Designing a minibinder against a Strongyloides glutaredoxin domain-containing protein

The starting design is an 81-residue minibinder that lays two helices across a glutaredoxin domain-containing protein from Strongyloides.

Target: MSFITSFIRFFYRNKPSQEKMAEVKKWIDEDIAGNKIFVISKSYCPYCVKAKKALESFSLKEGSMKWMDIENHPDMNAIQDYMGALTGSRSVPKVFIGGKYLGGGDDTVAAKSNGTLEKMLRDVEAI

Starting binder: PPRPEREKRRLNRLFIEAMRRQREDARRDHEEMAREQEAAAGEGGRPAKRERARELLRELNRRLDRLNARLYQRFLREVNQ

A model of the two together, with the target as the first chain:
């Protein structure tokens, strides 16, 4: 499918199927559990940029963070719908550390400022 | 053979609308995150959260302007192939 057709089609598709939602839930749950740090993001989102800067201000061990930009993901709507079910909102970023939801961009910055982010990162051996 | 001019005009309209929908989605996401950050703050912290959200919205718009410019330039290159 060409770039033009894919871009147009992406913004005219609406509801994910029940099968698509089950597929998305499965791999997201696996990524949340399987990564020390897992982040759902959009590259143009300033809250996401702030979360990334806070996390990368630490010397993260190689492979400790899986950062997923979803704005071009064919299942973006399903991913955000599942984030809504899991966390209470569709918004980005969604930051997970050690399988637990930390929050969005300001939550991550606040955790850095009060020292809890460093503790969380040490607890999962990301630093 | 080159793409008919009528088809180029049709694709252009659809592509511009798709870019508009992307910007609308991005704005909606921003507003939702901003409301969450404000609601999570104590009463005294909410004005600072609203000001941060306005600053970050300006940054979002700058980023989307650059993104849309790149997307449309790519569209122009490929629609004429």
């Amino acid at each position: 499918m060409s770039f033009i057709t894919s871009f147009i089609r992406f913004f005219y598709r609406n509801k994910p199927s029940q099968e698509k939602m089950a597929e998305v839930k499965k791999w997201i749950d696996e990524d949340i559990a399987g990564n020390k740090i897992f982040v759902i993001s959009k590259s143009y989102c300033p809250y996401c940029v702030k979360a990334k800067k806070a996390l990368e201000s630490f010397s993260l061990k190689e492979g400790s963070m899986k950062w997923m930009d979803i704005e071009n993901h064919p299942d973006m709507n399903a991913i955000q719908d599942y984030m809504g079910a899991l966390t209470g909102s569709r918004s980005v970023p969604k930051v997970f550390i050690g399988g637990k939801y930390l929050g969005g961009g300001d939550d991550t910055v606040a955790a850095k400022s009060n020292g809890t982010l460093e503790k969380m990162l040490r607890d999962v051996e990301a630093i | 053979p080159p793409r008919p001019e009528r088809e180029k005009r049709r694709l252009n309209r659809l592509f511009i609308e798709a870019m508009r929908r992307q910007r609308e989605d991005a704005r909606r996401d921003h507003e939702e995150m901003a409301r969450e950050q404000e609601a999570a703050a104590g009463e005294g912290g909410r004005p600072a959260k609203r000001e941060r959200a306005r600053e970050l919205l300006r940054e979002l718009n700058r980023r989307l302007d650059r993104l849309n410019a790149r997307l449309y330039q790519r569209f122009l290159r490929e629609v004429n192939q």

The helices cover the target's greasy F3, I4, F7, I8 and F11, flank its Y44, P46 and Y47, and reach its polar K42, S89, S91 and D106. All structures and binding outcomes here are model outputs, not measurements. Each variant mutates the best binder so far, the template, and is compared with it.

Q: Binder R21 touches target F11 and Y12, hydrogen-bonding to the F11 backbone, and F75 rests on target I4. Would the binder bind better or worse after R21K and F75R?

A: Far worse, the model predicts, and no reliable pose emerges. A charge beside greasy I4 may be costly, but the mutations are not tested separately.

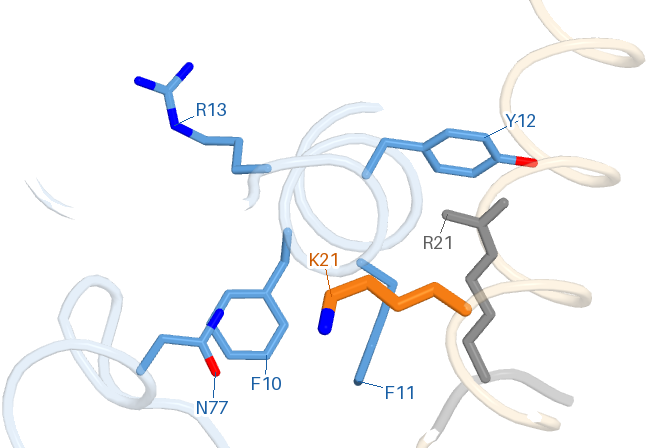
R21K overlaid on the template's pose near target F11 and Y12, with the old side chain gray, the new orange and the target blue. Here and below, any dashes link polar atoms that lie close in one sampled model; the text follows the consensus of the predictions, so the two can differ.

Q: Binder D29 pairs with target K42 and hydrogen-bonds to Q80, while H30 touches target Y47. Is predicted binding worse or better with D29N and H30Y?

A: Neither; about unchanged, so the template stays. N29 moves to target S91 and V92, hydrogen-bonding to the V92 backbone, and Y30 still meets Y47. The new contacts may offset the lost ones.

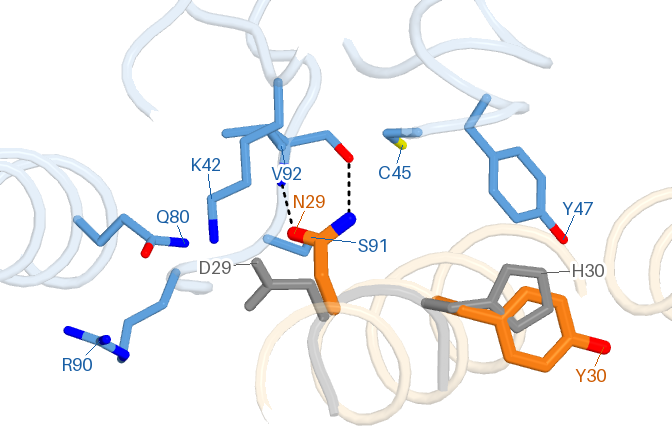
D29N and H30Y with target K42, Y47, Q80, S91 and V92.

Q: Binder M33 lies against target Y47, S91, V92 and G104; N61 has no lasting contact. Is the computed effect of M33E and N61D on affinity positive, negative or null?

A: Positive, and both enter the template. E33 keeps Y47 and S91 and hydrogen-bonds to S91, while D61 stays clear. Binder E36 loses its own S91 bond, and Q22 leaves target F7. A polar partner may suit that serine, though D61 could contribute.

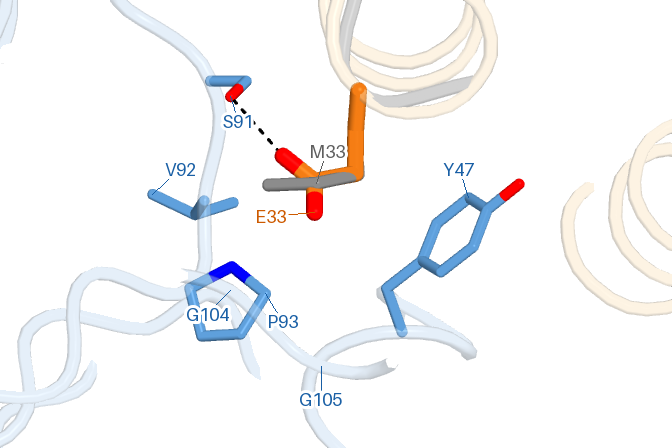
M33E with target Y47, S91, V92 and G104.

Q: Binder R21 sits on target F11 and Y12, and K49 forms a salt bridge with target D106. Would binding improve or suffer after R21Y and K49L?

A: It is predicted to suffer greatly. Y21 touches both rings without the backbone hydrogen bond, and L49 disengages. Binder E17 and D25 gain bonds to target Y12 and K42, but these perhaps cannot make up for the lost bridge.

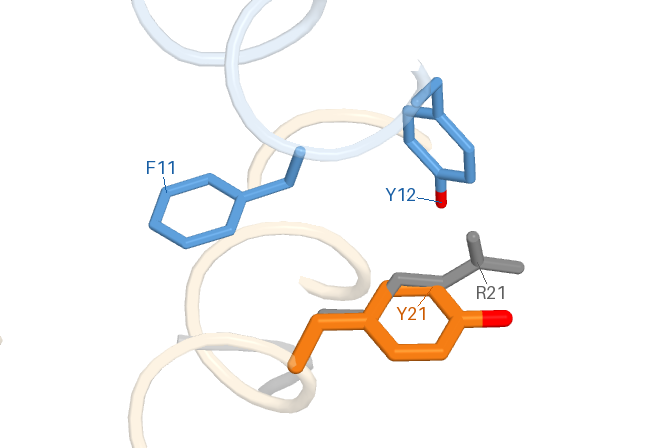
R21Y with target F11 and Y12.

Q: Binder A26 touches target Y44; E32 lies along target S89 and S91 and hydrogen-bonds to the R90 backbone. Is modelled binding worse or better with A26S and E32G?

A: Much worse. S26 hydrogen-bonds to Y44, but G32 holds nothing, and binder E33, E36 and K49 lose contacts with target Y47, S89 and D106. Glycine probably both releases the target loop and loosens the helix.

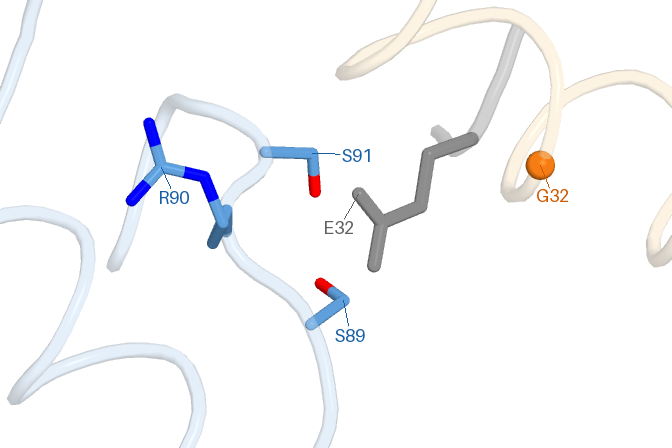
E32G with target S89, R90 and S91.

Q: Binder E36 hydrogen-bonds to target S89, L64 touches target Y44, and F75 covers target I4. Is the expected effect of E36D, L64F and F75V positive, negative or null?

A: Strongly negative, with no dependable placement of the binder. Shorter side chains at 36 and 75 may fall short, or F64 may crowd Y44.

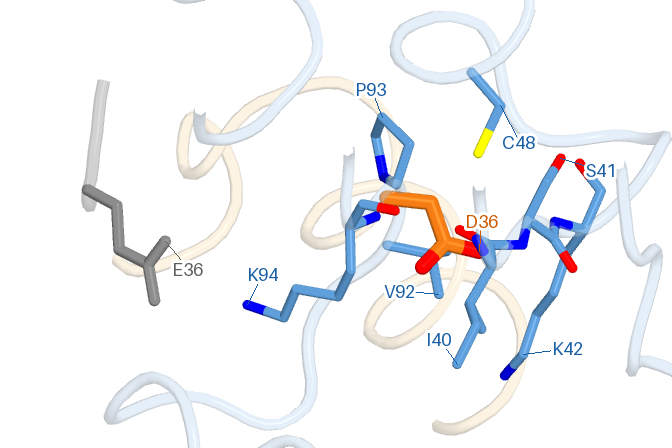
E36D overlaid on the template's pose, with target K42, V92 and P93.

Q: Binder H30 touches target Y47, and R52 sits near the like charge of target K50. Would the binder bind better or worse after H30F and R52Q?

A: Better, by prediction, and both carry forward. F30 stays on Y47, and Q52 hydrogen-bonds to target K50 and D106. Binder A34 gains Y47 and Q22 regains target F7. A neutral amide plausibly relieves repulsion while serving both charges, and the greasier ring may help too.

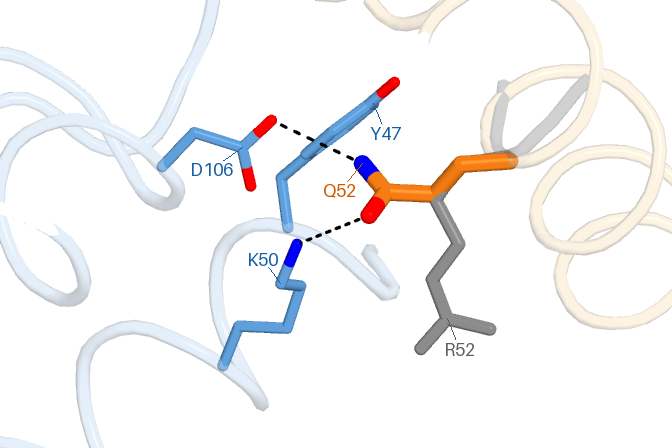
R52Q with target Y47, K50 and D106.

Q: Binder L14 touches target I8, R21 meets target F11 and Y12, and E55 has no stable partner. Is predicted binding worse or better with L14E, R21L and E55R?

A: Better, and all three join the template. E14 still touches I8, R55 stays free, and L21 lies on both rings, so the old backbone hydrogen bond is dispensable here. Leucine may suit this aromatic patch, but the contacts do not settle which mutation helps.

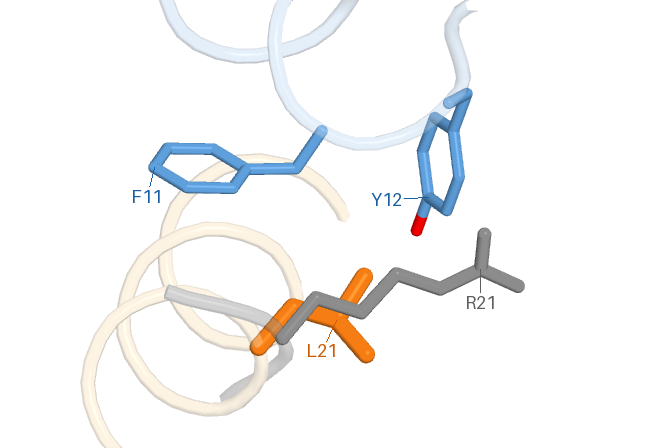
R21L with target F11 and Y12.

Q: Binder I16 makes no regular contact, and M19 rests on target F7. Is the computed effect of I16V and M19L positive, negative or null?

A: Essentially null, so neither is kept. V16 remains free and L19 covers F7, apparently an even exchange of hydrophobic side chains.

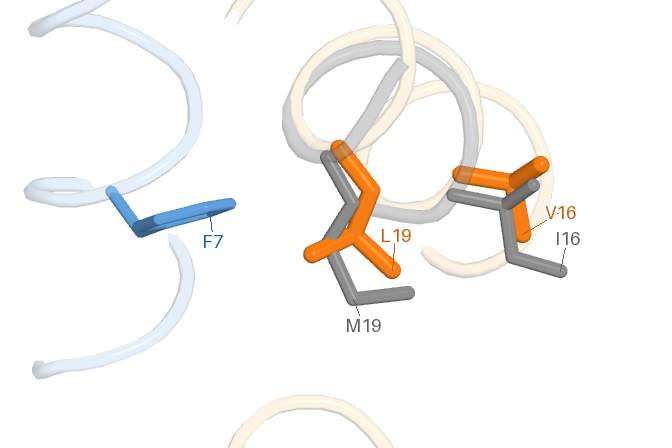
M19L and I16V with target F7.

Q: Binder R28, like I16, has no settled partner, while M19 meets target F7. Would binding be better or worse after I16V, M19L and R28A?

A: Neither; it should be similar in the model. L19 keeps F7 and A28 stays free, though binder F15 slips off target I4. The arginine seems to matter little.

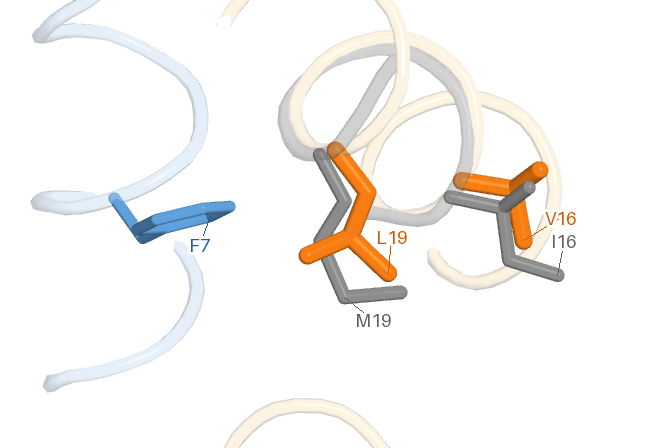
M19L and I16V beside target F7, in the variant that includes R28A.

Q: Binder M19 touches target F7, V79 touches target I4, and E51 lacks a partner. Is modelled binding worse or better with M19L, E51R and V79L?

A: About unchanged, and the template stands. Both leucines keep the old partners, R51 finds none, and binder F15 again leaves I4. This patch seems tolerant of conservative swaps.

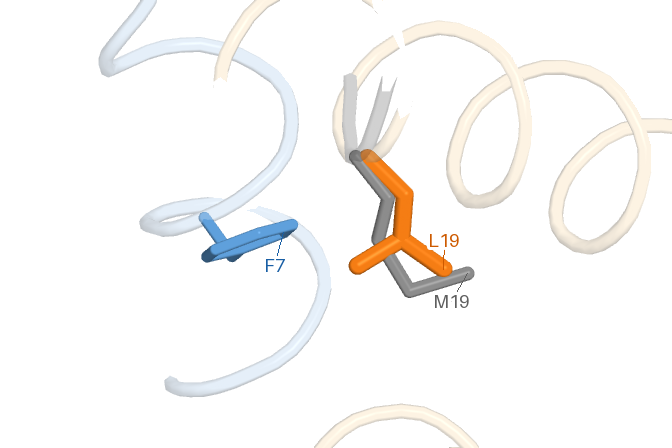
M19L with target F7.

Q: Binder E17 grazes target Y12, D25 now forms a salt bridge with target K42, and E59 touches target P46. Is the expected effect of E17D, D25T and E59Q positive, negative or null?

A: Negative. D17 and Q59 only brush their partners, T25 loses the bridge, and binder Q22 and L67 leave target F7 and Y44. The missing charge pair is a plausible cause.

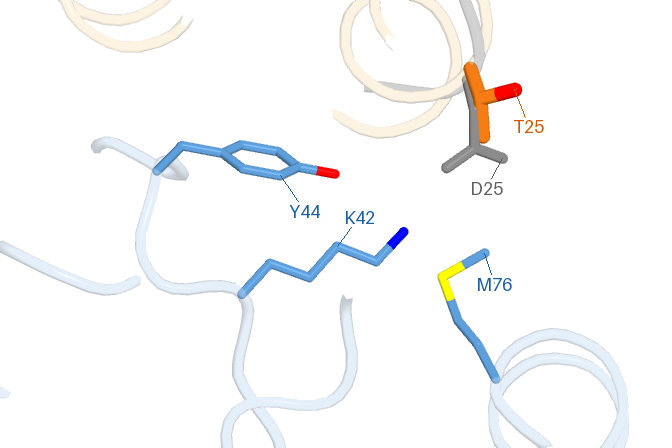
D25T with target K42, Y44 and M76.

Q: Binder F15 spans target F3, I4, F7 and I8, while E17 skims target Y12. Would the binder bind better or worse after F15P and E17F?

A: Far worse, according to a prediction that yields no trustworthy pose. Proline removes a well-connected ring and cannot donate a helical backbone hydrogen bond, making it the likelier culprit.

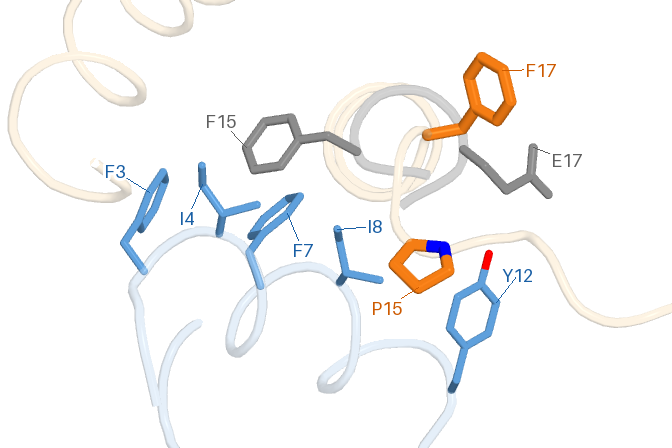
F15P and E17F overlaid on the template's pose, with target F3, I4, F7, I8 and Y12.

Q: Binder E17 hardly reaches target Y12, and Q52 hydrogen-bonds to target K50 and D106. Is predicted binding worse or better with E17W and Q52Y?

A: Worse. W17 lies against Y12 and hydrogen-bonds to it, while Y52 holds K50 but drops D106. Bridging both charges may be worth more than added aromatic contact.

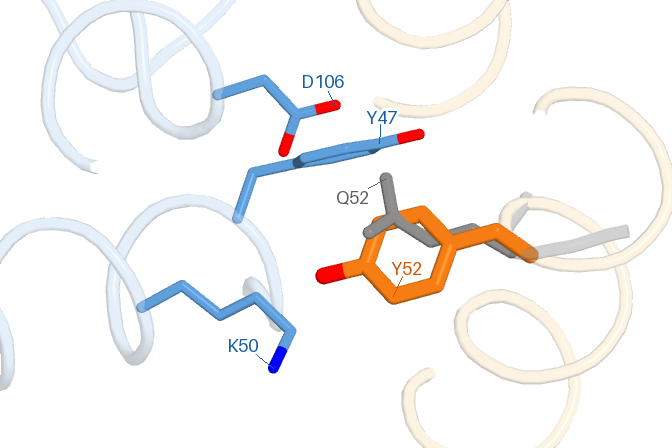
Q52Y with target Y47, K50 and D106.

Q: Binder E14 touches target I8, M19 target F7, and F30 now both target P46 and Y47. Is the computed effect of E14L, M19L and F30H positive, negative or null?

A: Negative. The leucines keep their partners, but H30 misses P46, and binder F15, Q22 and A34 lose target I4, F7 and Y47 respectively. Since M19L looks harmless elsewhere, suspicion falls on the reversions at 30 and 14.

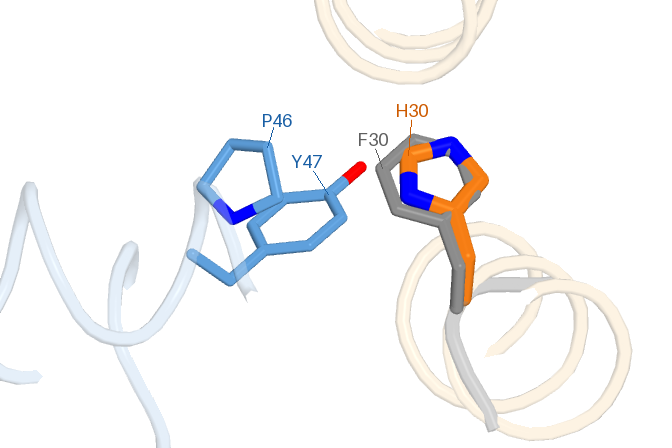
F30H with target P46 and Y47.

Q: Binder E33 meets target Y47 and hydrogen-bonds to S91, Q37 touches target D106, and L60 rests on target Y44 and P46. Would binding improve or suffer after E33W, Q37H and L60F?

A: It is expected to suffer badly, with no convincing pose. Three rings may overfill this stretch of the interface.

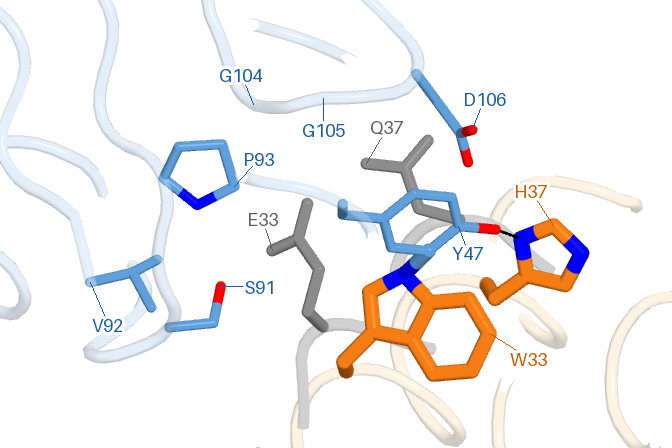
E33W and Q37H with target Y47, S91 and D106.

Q: Binder D29 engages target K42 and Q80, E33 target Y47 and S91, and Q52 target K50 and D106. Is modelled binding worse or better with D29W, E33A and Q52N?

A: Far worse, and the pose is uncertain. Added bulk at 29 and lost reach at 33 and 52 could each disrupt the polar contacts.

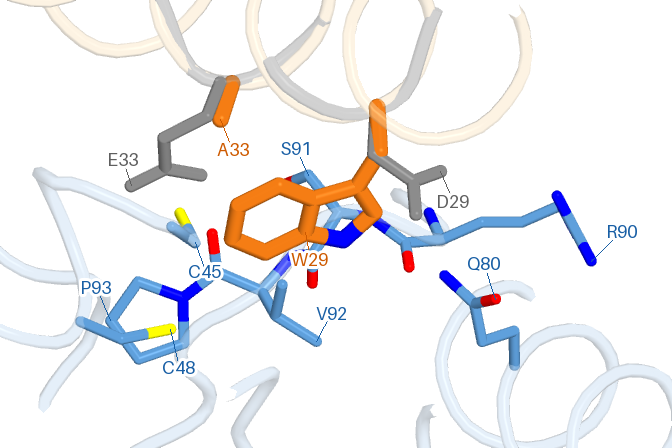
E33A and D29W overlaid on the template's pose, with target Q80, R90, S91 and V92.

The best design overall carries L14E, R21L, H30F, M33E, R52Q, E55R and N61D. It is predicted to bind far better than the start, with a confidently modelled interface.

Final binder: PPRPEREKRRLNREFIEAMRLQREDARRDFEEEAREQEAAAGEGGRPAKREQARRLLRELDRRLDRLNARLYQRFLREVNQ

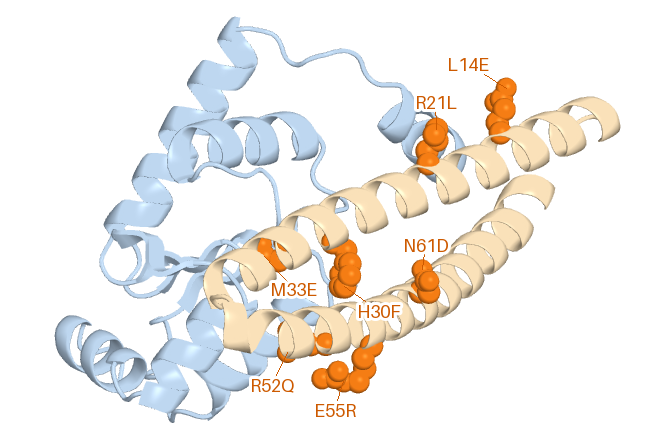
The final complex, with the target pale blue, the binder pale orange and side chains changed from the start as orange spheres.

The predictions favor hydrophobic cover for the target's F3 to Y12 stretch, from binder F15, L21, L71 and F75, with methionine or leucine at 19 and valine or leucine at 79. Around target Y44, P46 and Y47, they favor phenylalanine at binder 30 and leucines at 56, 60, 64 and 67.

The polar surface calls for matched partners: binder D25 and D29 for target K42, glutamates at 32, 33 and 36 for the S89 to S91 loop, K49 for D106, and glutamine at 52 between K50 and D106. Since mutations come in groups, these individual preferences are inferences. The predictions argue against proline or glycine at helical contact positions, a positive charge beside target K50, shortened polar side chains that lose their partners, and large rings at binder 29 or 33.